Interviewer: How does a binder grip a mostly helical surface where aromatic rings lie among acids and amides? It has to cover the rings while leaving the polar groups with partners.

The target is a DUF3806 domain-containing protein: MEKFTVKELENKFENFIFNIDDYLESIQNKAKSQDLDFDLSIKSVDLIEKYIVNNDITIENDDYNDLSAYLGEVVRKKIKNAQWKCNLDKENNSIYYGFPVIEGHSTEGILLSPFHLIKAFILCKKERLLLGAIENQINPELIDWSDFPTEK

The starting nanobody is: DVQLVESGGGLVQPGGSLRLSCAASGRRISSREFGWFRQAPGKEREFVVAIDAIGTTYDAVSLEGRFTISRDNAKNTVYLQINSLRPEDTAVYYCASGRFRFYQFVRDESSYDYWGQGTLVTVSS

Backbone model:
């Protein structure tokens, strides 16, 4: 991301948001064809992991983008105050520099990066990594507990 | 599915200008990115210029700004304006289209999933 100018990164972010419903439609349809219901619930986050394993997804696959968008939309829709942001903070969040991130889901200054979380699962395949990452960051007062699994 | 048809190629004199067109058809054309690539005889295909869905343009630094891309979403058409033509610009010019993907670099061929068949531009020596 450091090879892009700030203006280029802002344009990339605007394009990502502009296309986000297309990304969701695409991945929801592909998942449905495999009997995986990407219904934007927090429980569906575990299904992202099943999809990645079933299809041998890598970061070069188009689905990497769409799964990252999906994960972020789950958080944005289900966690109060969560919003998308283009992270341009090189000082305190430099590993997420230039990426679309979620803020407002946790304490001030904490970011959730869907692209980095999806990549982490692609590389390590630790079961329930994605849901665990969300649970570890969420402000308990903002949680809709009806969507969370009853076991960890 | 997306179909791309290039036109406007031909024989031109050095120092001249030429405008290529790429007619696109298919689903959600206005939300796609477009690029122009070229392949000179005996060389690998190379990036020329690109335009994204919100109108931002990207060019190859080595081409010194002589190549300008534009799009007309009402006509689903992408244009390549080539100025100050040189014999080394002789190539088959390809229009390509891709879904915008945040992670991808628009200068890479791997960012584009649909390609036209190309239009030949010949610059006389």
């Amino acid at each position: 991301m450091e090879k892009f100018t700030v203006k280029e990164l802002e344009n990339k972010f605007e394009n990502f948001i502009f296309n986000i419903d297309d990304y969701l439609e695409s991945i929801q349809n592909k998942a449905k064809s495999q009997d995986l219901d990407f219904d934007l619930s927090i429980k569906s986050v575990d299904l992202i992991e099943k999809y990645i394993v079933n299809n041998d997804i890598t970061i070069e696959n188009d689905d990497y983008n769409d799964l990252s968008a999906y994960l972020g939309e789950v958080v944005r829709k289900k966690i109060k105050n969560a919003q998308w942001k283009c992270n341009l903070d090189k000082e305190n969040n430099s590993i997420y520099y230039g990426f679309p991130v979620i803020e407002g889901h946790s304490t001030e200054g904490i970011l959730l990066s869907p692209f980095h979380l999806i990549k982490a699962f692609i590389l390590c395949k630790k079961e329930r990594l994605l849901l665990g990452a969300i649970e570890n960051q969420i402000n308990p007062e903002l949680i809709d507990w009806s969507d969370f699994p009853t076991e960890k | 599915d997306v179909q791309l048809v290039e036109s406007g190629g031909g024989l031109v004199q050095p120092g001249g200008s030429l405008r290529l067109s790429c007619a696109a058809s298919g689903r959600r054309i206005s939300s796609r990115e477009f690029g122009w690539f070229r392949q000179a005889p005996g060389k690998e295909r190379e990036f020329v210029v690109a335009i994204d869905a919100i109108g931002t343009t990207y060019d190859a630094v080595s081409l010194e700004g002589r190549f300008t891309i534009s799009r007309d979403n009402a006509k689903n058409t992408v244009y390549l304006q080539i100025n100050s033509l040189r014999p080394e610009d002789t190539a088959v010019y390809y229009c390509a289209s891709g879904r915008f993907r945040f992670y991808q670099f628009v200068r890479d061929e791997s960012s584009y999933d649909y390609w036209g068949q190309g239009t030949l531009v010949t610059v006389s020596s």

Designer: The structures and effects discussed here are a structural model's predictions, plausible but unmeasured. Numbering runs sequentially along each chain, with no antibody scheme.

Interviewer: Would Y58M+F100L bind more weakly or more strongly than the parent, our best design so far?

Designer: More weakly, the model predicts. In CDR3, Phe100 lies against target Lys12, Asn15 and Phe16, its backbone hydrogen-bonded to target Tyr23. CDR2's Tyr58 only grazes target Asn11. The mutant has no reliable placement, and neither mutation can be blamed alone.

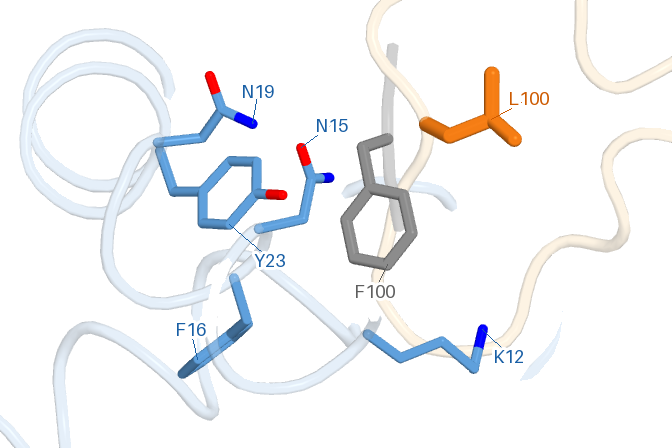
F100L, with the old side chain gray, the new one orange, and target Lys12, Asn15, Phe16 and Tyr23 blue. Throughout, dashed lines are the polar contacts of just the one model drawn; the discussion ignores those that don't recur across predictions.

Interviewer: Good or bad for binding: I54V+F100P?

Designer: Predicted to be bad. Valine shortens CDR2's Ile54, which touches target Glu14 and Asn15, while proline removes the Phe100 ring and constrains the backbone. Either could hurt, but the new contacts are uncertain.

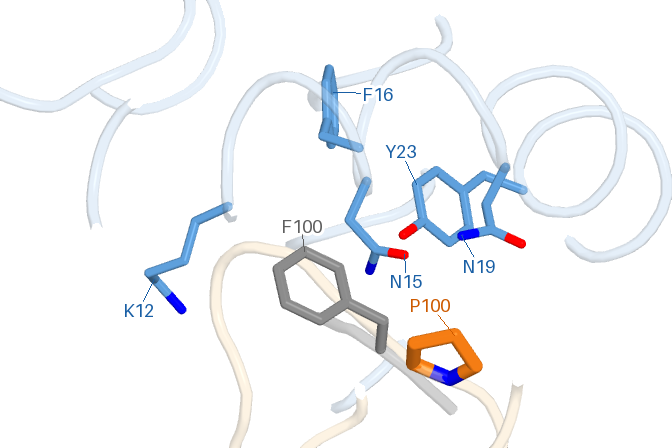
F100P beside target Asn15, Phe16 and Tyr23.

Interviewer: What does R28K do to affinity?

Designer: Reduces it, by prediction. CDR1's Arg28 rests on target Asp22 and forms salt bridges with target Asp22 and Glu25. Lysine keeps the charge, and without a trustworthy pose the loss goes unexplained.

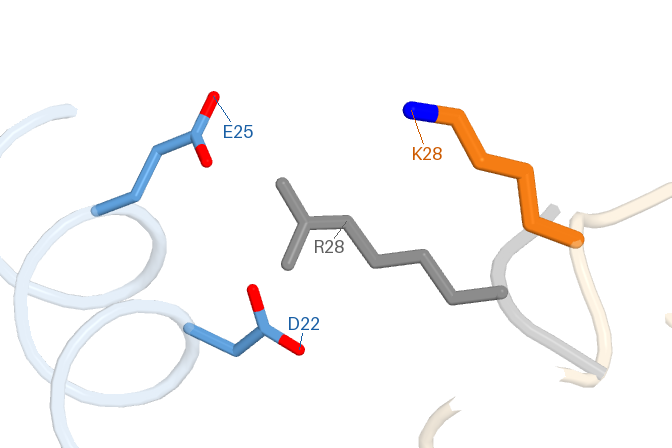
R28K with target Asp22 and Glu25.

Interviewer: Would Y103L bind more weakly or more strongly?

Designer: More strongly in the model, so it becomes the parent. In CDR3, Leu103 keeps tyrosine's contacts with target Tyr64 and Phe99 and adds target Phe115, suggesting that a compact, nonpolar side chain fits better among these rings. Binder Gln104 also trades its backbone hydrogen bond with target Lys12 for a hydrogen bond to target Asp62.

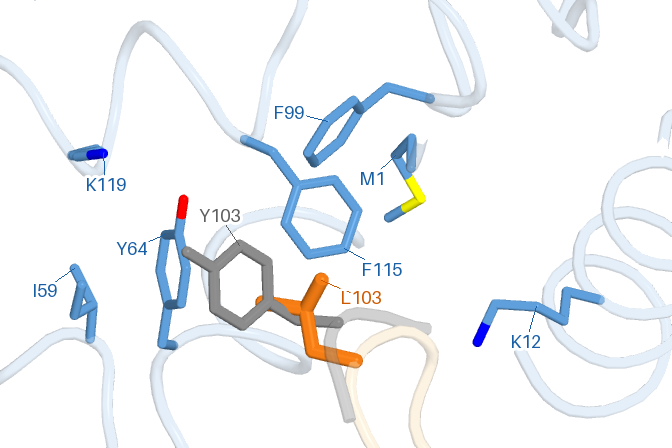
Y103L among target Tyr64, Phe99 and Phe115.

Interviewer: Is R28K good or bad on this parent?

Designer: Neither; predicted binding is about the same, and Arg28 stays. Lysine preserves the salt bridges to target Asp22 and Glu25 but stops packing against Asp22, which also loses a hydrogen bond from binder Ser31. The cost of this mutation apparently depends on its background.

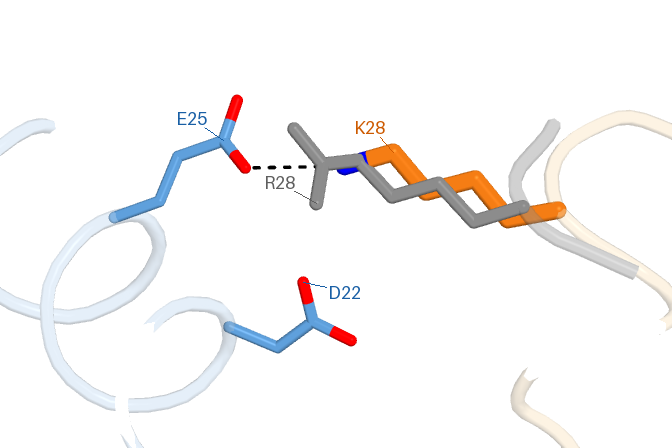
R28K beside target Asp22 and Glu25.

Interviewer: What does F34L+F100Q do to affinity?

Designer: Raises it, as modelled, and both mutations carry forward. Gln100 gives up the ring's contacts with target Lys12 and Phe16, keeping those with Asn15 and Tyr23. Binder Ala53 and Ile54 gain backbone hydrogen bonds to target Asn15, though binder Arg28 loses its salt bridges. Position 34, in CDR1, has no consistent target contact before or after, but this pair alone cannot assign the credit.

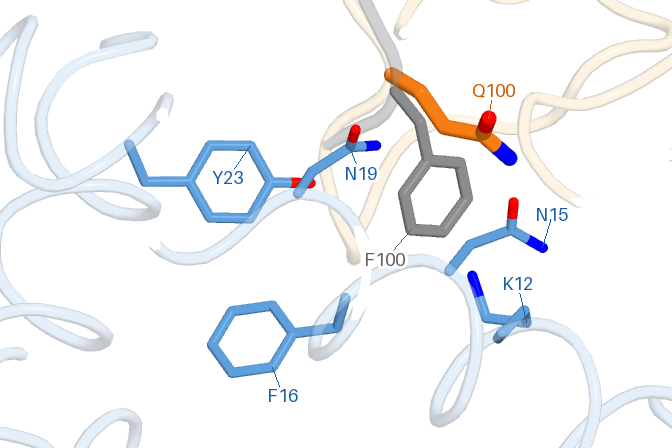
F100Q with target Lys12, Asn15, Phe16 and Tyr23.

Interviewer: Weaker or stronger with F102Y+F105L?

Designer: Weaker is the prediction. CDR3's Phe102 nestles among target Met1, Lys12, Phe16, Phe99, Pro100 and Phe115. Tyrosine keeps these, adds target Phe13 and Gly98, and hydrogen-bonds to that glycine's backbone. Further along the loop, Leu105 loses Phe105's contact with target Phe4. Either mutation could be responsible.

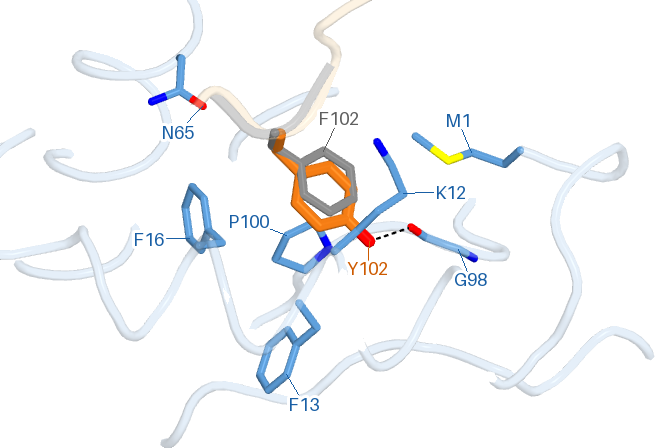
F102Y among target Phe13, Phe16, Gly98 and Pro100.

Interviewer: Good or bad for binding: Q100F?

Designer: Bad, the model says. The ring regains target Lys12 and Phe16, but binder Ile54 loses its backbone bond to target Asn15. The salt bridges from CDR3's Arg99 and Arg101 to target Asp66 and Asp62 also go. Since binder Leu34 remains, this reversal shows that Gln100 itself helps, perhaps by letting nearby polar contacts settle.

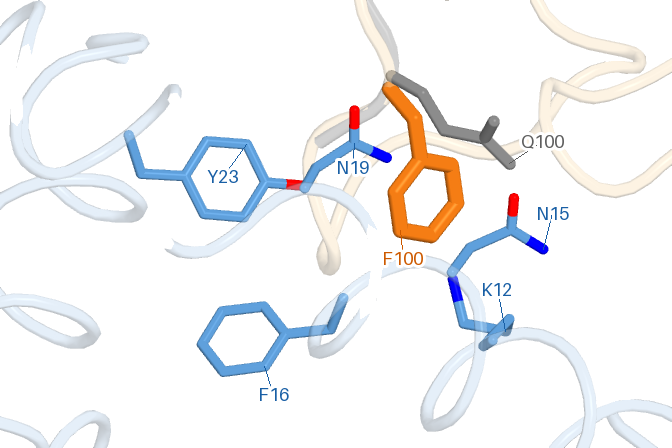
Q100F beside target Lys12, Asn15 and Phe16.

Interviewer: How does R101Y+L103R affect affinity?

Designer: It is predicted to reduce it sharply. Tyrosine cannot keep Arg101's salt bridge to target Asp62, and arginine puts a charge where Leu103 meets the target's aromatic rings. Burying that charge could be costly, though there is no dependable pose to confirm it.

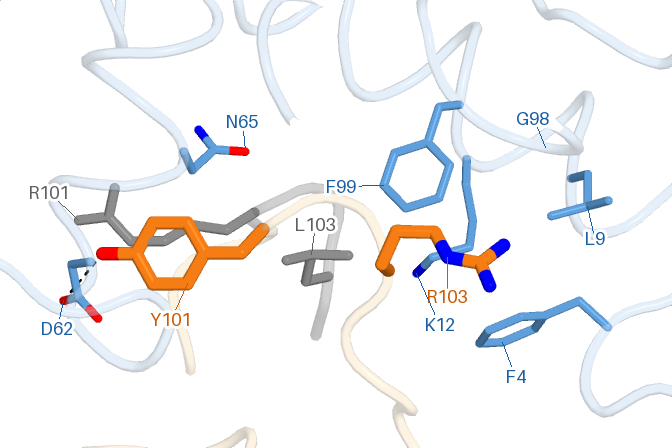
R101Y+L103R with target Lys12, Asp62, Asn65 and Phe99.

Interviewer: Would Q100H bind more weakly or more strongly?

Designer: More weakly, as computed. Histidine retains glutamine's contact with target Asn15 and backbone bond to target Tyr23, and even adds a hydrogen bond to that tyrosine. The contacts don't explain the decline.

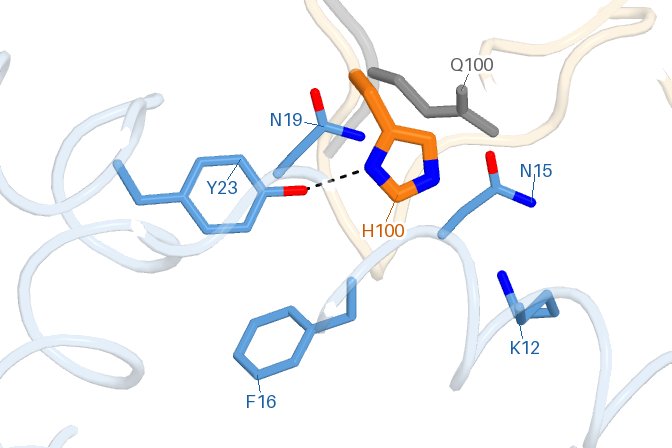
Q100H near target Asn15, Asn19 and Tyr23.

Interviewer: Is A53P+R101T good or bad for binding?

Designer: Predicted to be good, and this mutant becomes the parent. In CDR2, Pro53 stays against target Phe18 but loses alanine's backbone bond to target Asn15. Thr101 keeps target Asn65 and lets go of Asp62, while binder Leu103 leaves target Phe99. In exchange, binder Gln100 gains hydrogen bonds to target Asn19 and Tyr23, and CDR1's Ser31 gains a backbone bond to the same asparagine. That network may outweigh the losses, whichever mutation brings it about.

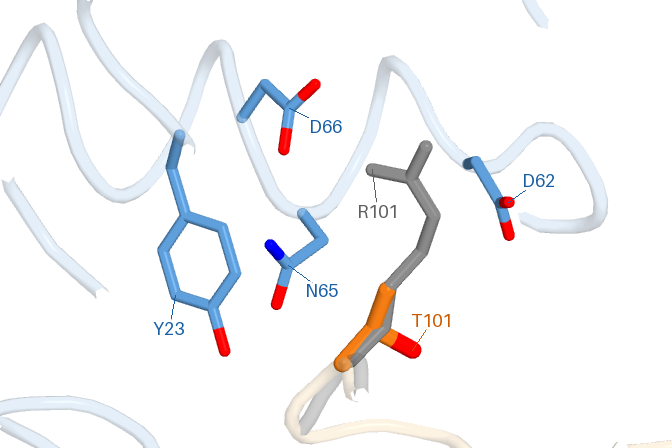
R101T with target Asp62, Asn65 and Asp66.

Interviewer: What does R99E+F102L do to affinity?

Designer: Greatly reduces it in the model. Glutamate would face target Asp66 with a like charge where Arg99 makes a salt bridge, and leucine would fill less of Phe102's pocket. Both explanations are inferences, since the mutant cannot be placed with confidence.

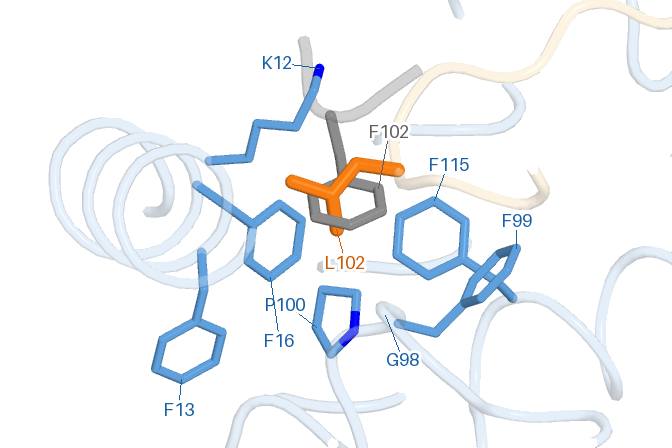
F102L among target Phe16, Phe99, Pro100 and Phe115.

Interviewer: Weaker or stronger with Q100I+Q104Y?

Designer: Much weaker, by prediction. Ile100 still touches target Asn15 but loses all of glutamine's hydrogen bonds to target Asn19 and Tyr23. Tyr104 keeps the backbone bond to target Lys12 that Gln104 makes in this parent, while binder Phe102 loses its own. The missing polar contacts are a plausible cause, though Tyr104 may contribute.

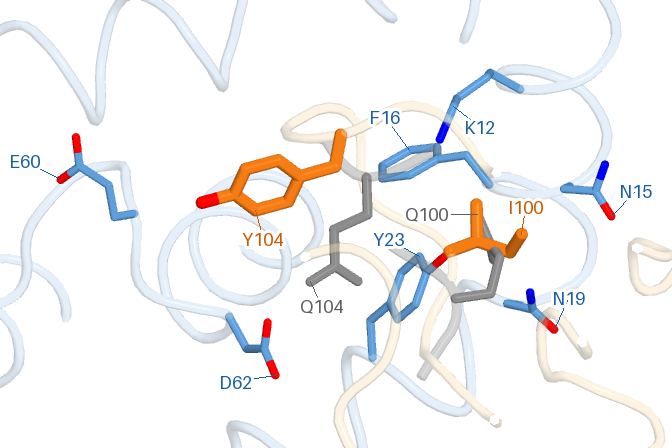
Q100I+Q104Y with target Lys12, Asn15, Asn19 and Tyr23.

Interviewer: Good or bad for binding: P53A+F105Y?

Designer: Very bad, as modelled. Ala53 keeps target Phe18 and recovers its backbone bond to target Asn15, and Tyr105 still meets target Phe4. Yet binder Gln100 loses its side-chain bonds to target Asn19 and Tyr23, so the harm may be indirect.

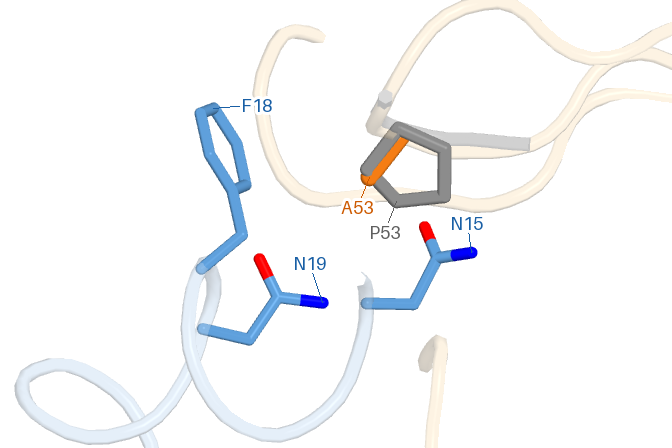
P53A beside target Asn15, Phe18 and Asn19.

Interviewer: What happens to affinity with S31L?

Designer: It is predicted to fall steeply. Leucine replaces Ser31's backbone bond to target Asn19 with packing against target Asn19 and Asp22. Binder Phe105 also reaches target Lys3, and binder Arg107 pairs with target Glu8. Despite those gains, a bulky, greasy side chain seems ill suited to this polar spot.

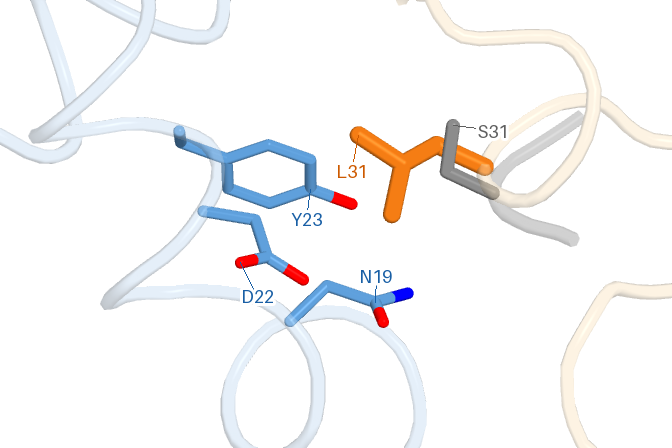
S31L near target Asn19, Asp22 and Tyr23, with the old binder laid onto the new pose.

Interviewer: Would F102Y alone bind more weakly or more strongly?

Designer: More weakly, the model predicts. Tyrosine again keeps phenylalanine's contacts, adds target Phe13 and Gly98, and bonds to the glycine's backbone. Stripping water from its hydroxyl may cost more than that bond repays in a largely nonpolar pocket.

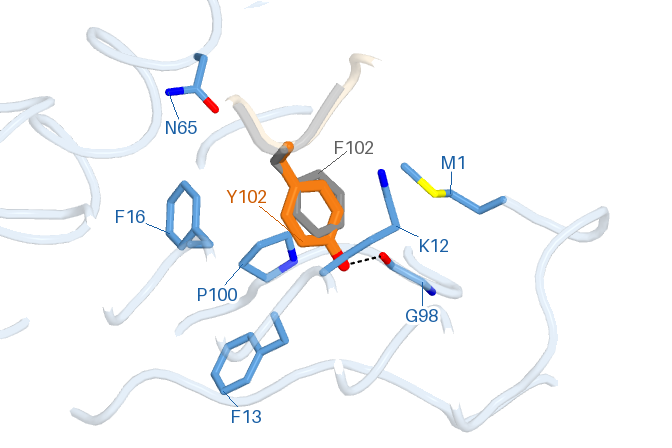
F102Y with target Lys12, Phe13, Phe16 and Gly98.

Interviewer: Is S31N+R99H good or bad for binding?

Designer: Predicted to be very bad, with no reliable pose. Asparagine enlarges Ser31 beside target Asn19, and histidine, being mostly neutral, is probably a poor substitute in Arg99's salt bridge to target Asp66. Their effects cannot be separated.

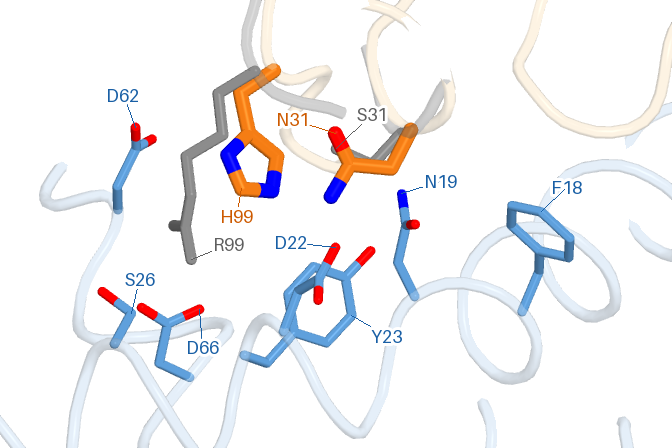
S31N+R99H near target Asn19, Asp22 and Asp66, with the mutant laid onto the parent's pose.

Interviewer: What does S31T+T56P do to affinity?

Designer: Lowers it greatly, by prediction. Threonine adds a methyl group where Ser31 meets target Asn19, and proline could distort CDR2 where Thr56 touches target Asn11. The mutant's placement is too uncertain to say more.

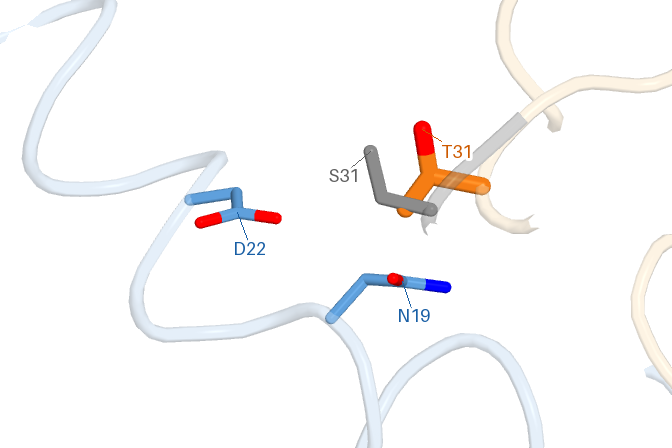
S31T beside target Asn19 and Asp22.

Interviewer: Which design comes out best overall?

Designer: The one carrying F34L+A53P+F100Q+R101T+Y103L, which has a confidently modelled interface and is predicted to bind far better than the start.

Its sequence is: DVQLVESGGGLVQPGGSLRLSCAASGRRISSRELGWFRQAPGKEREFVVAIDPIGTTYDAVSLEGRFTISRDNAKNTVYLQINSLRPEDTAVYYCASGRQTFLQFVRDESSYDYWGQGTLVTVSS

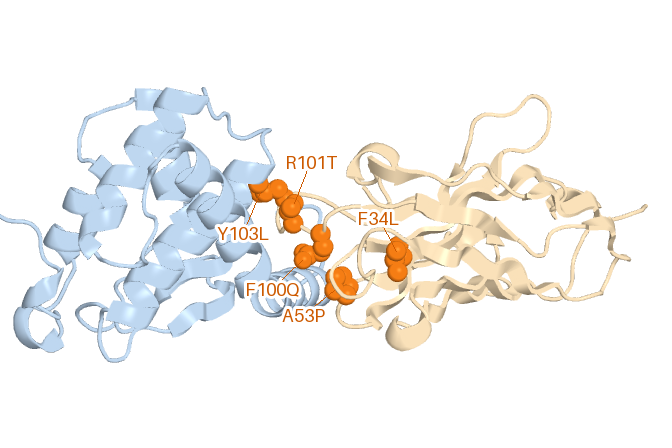
The final complex, with the target pale blue, the binder pale orange, and side chains that differ from the start as orange spheres.

Interviewer: So what does this target want from a binder?

Designer: The predictions favor nonpolar CDR3 side chains against the target's rings: Phe102 in the pocket around target Phe16, Phe99 and Phe115, Leu103 against target Tyr64 and Phe115, and Phe105 on target Phe4.

Along the target's Asn15, Asn19 and Tyr23, they favor hydrogen bonding, with the amide of binder Gln100 and a small Ser31, while binder Asp52, Pro53 and Ile54 cover target Asn15 and Phe18. They also favor keeping binder Arg99 opposite target Asp66, whereas the salt bridges from binder positions 28 and 101 can be given up. The evidence for binder positions 53, 54, 99, 101 and 105 comes only from paired mutations, and Asp52 is never varied.

On the binder, they argue against a hydroxyl at 102, phenylalanine or histidine at 100, bulk at 31 and, less certainly, an acid at 99 or a charge at 103. Extra contacts alone do not ensure better predicted binding here.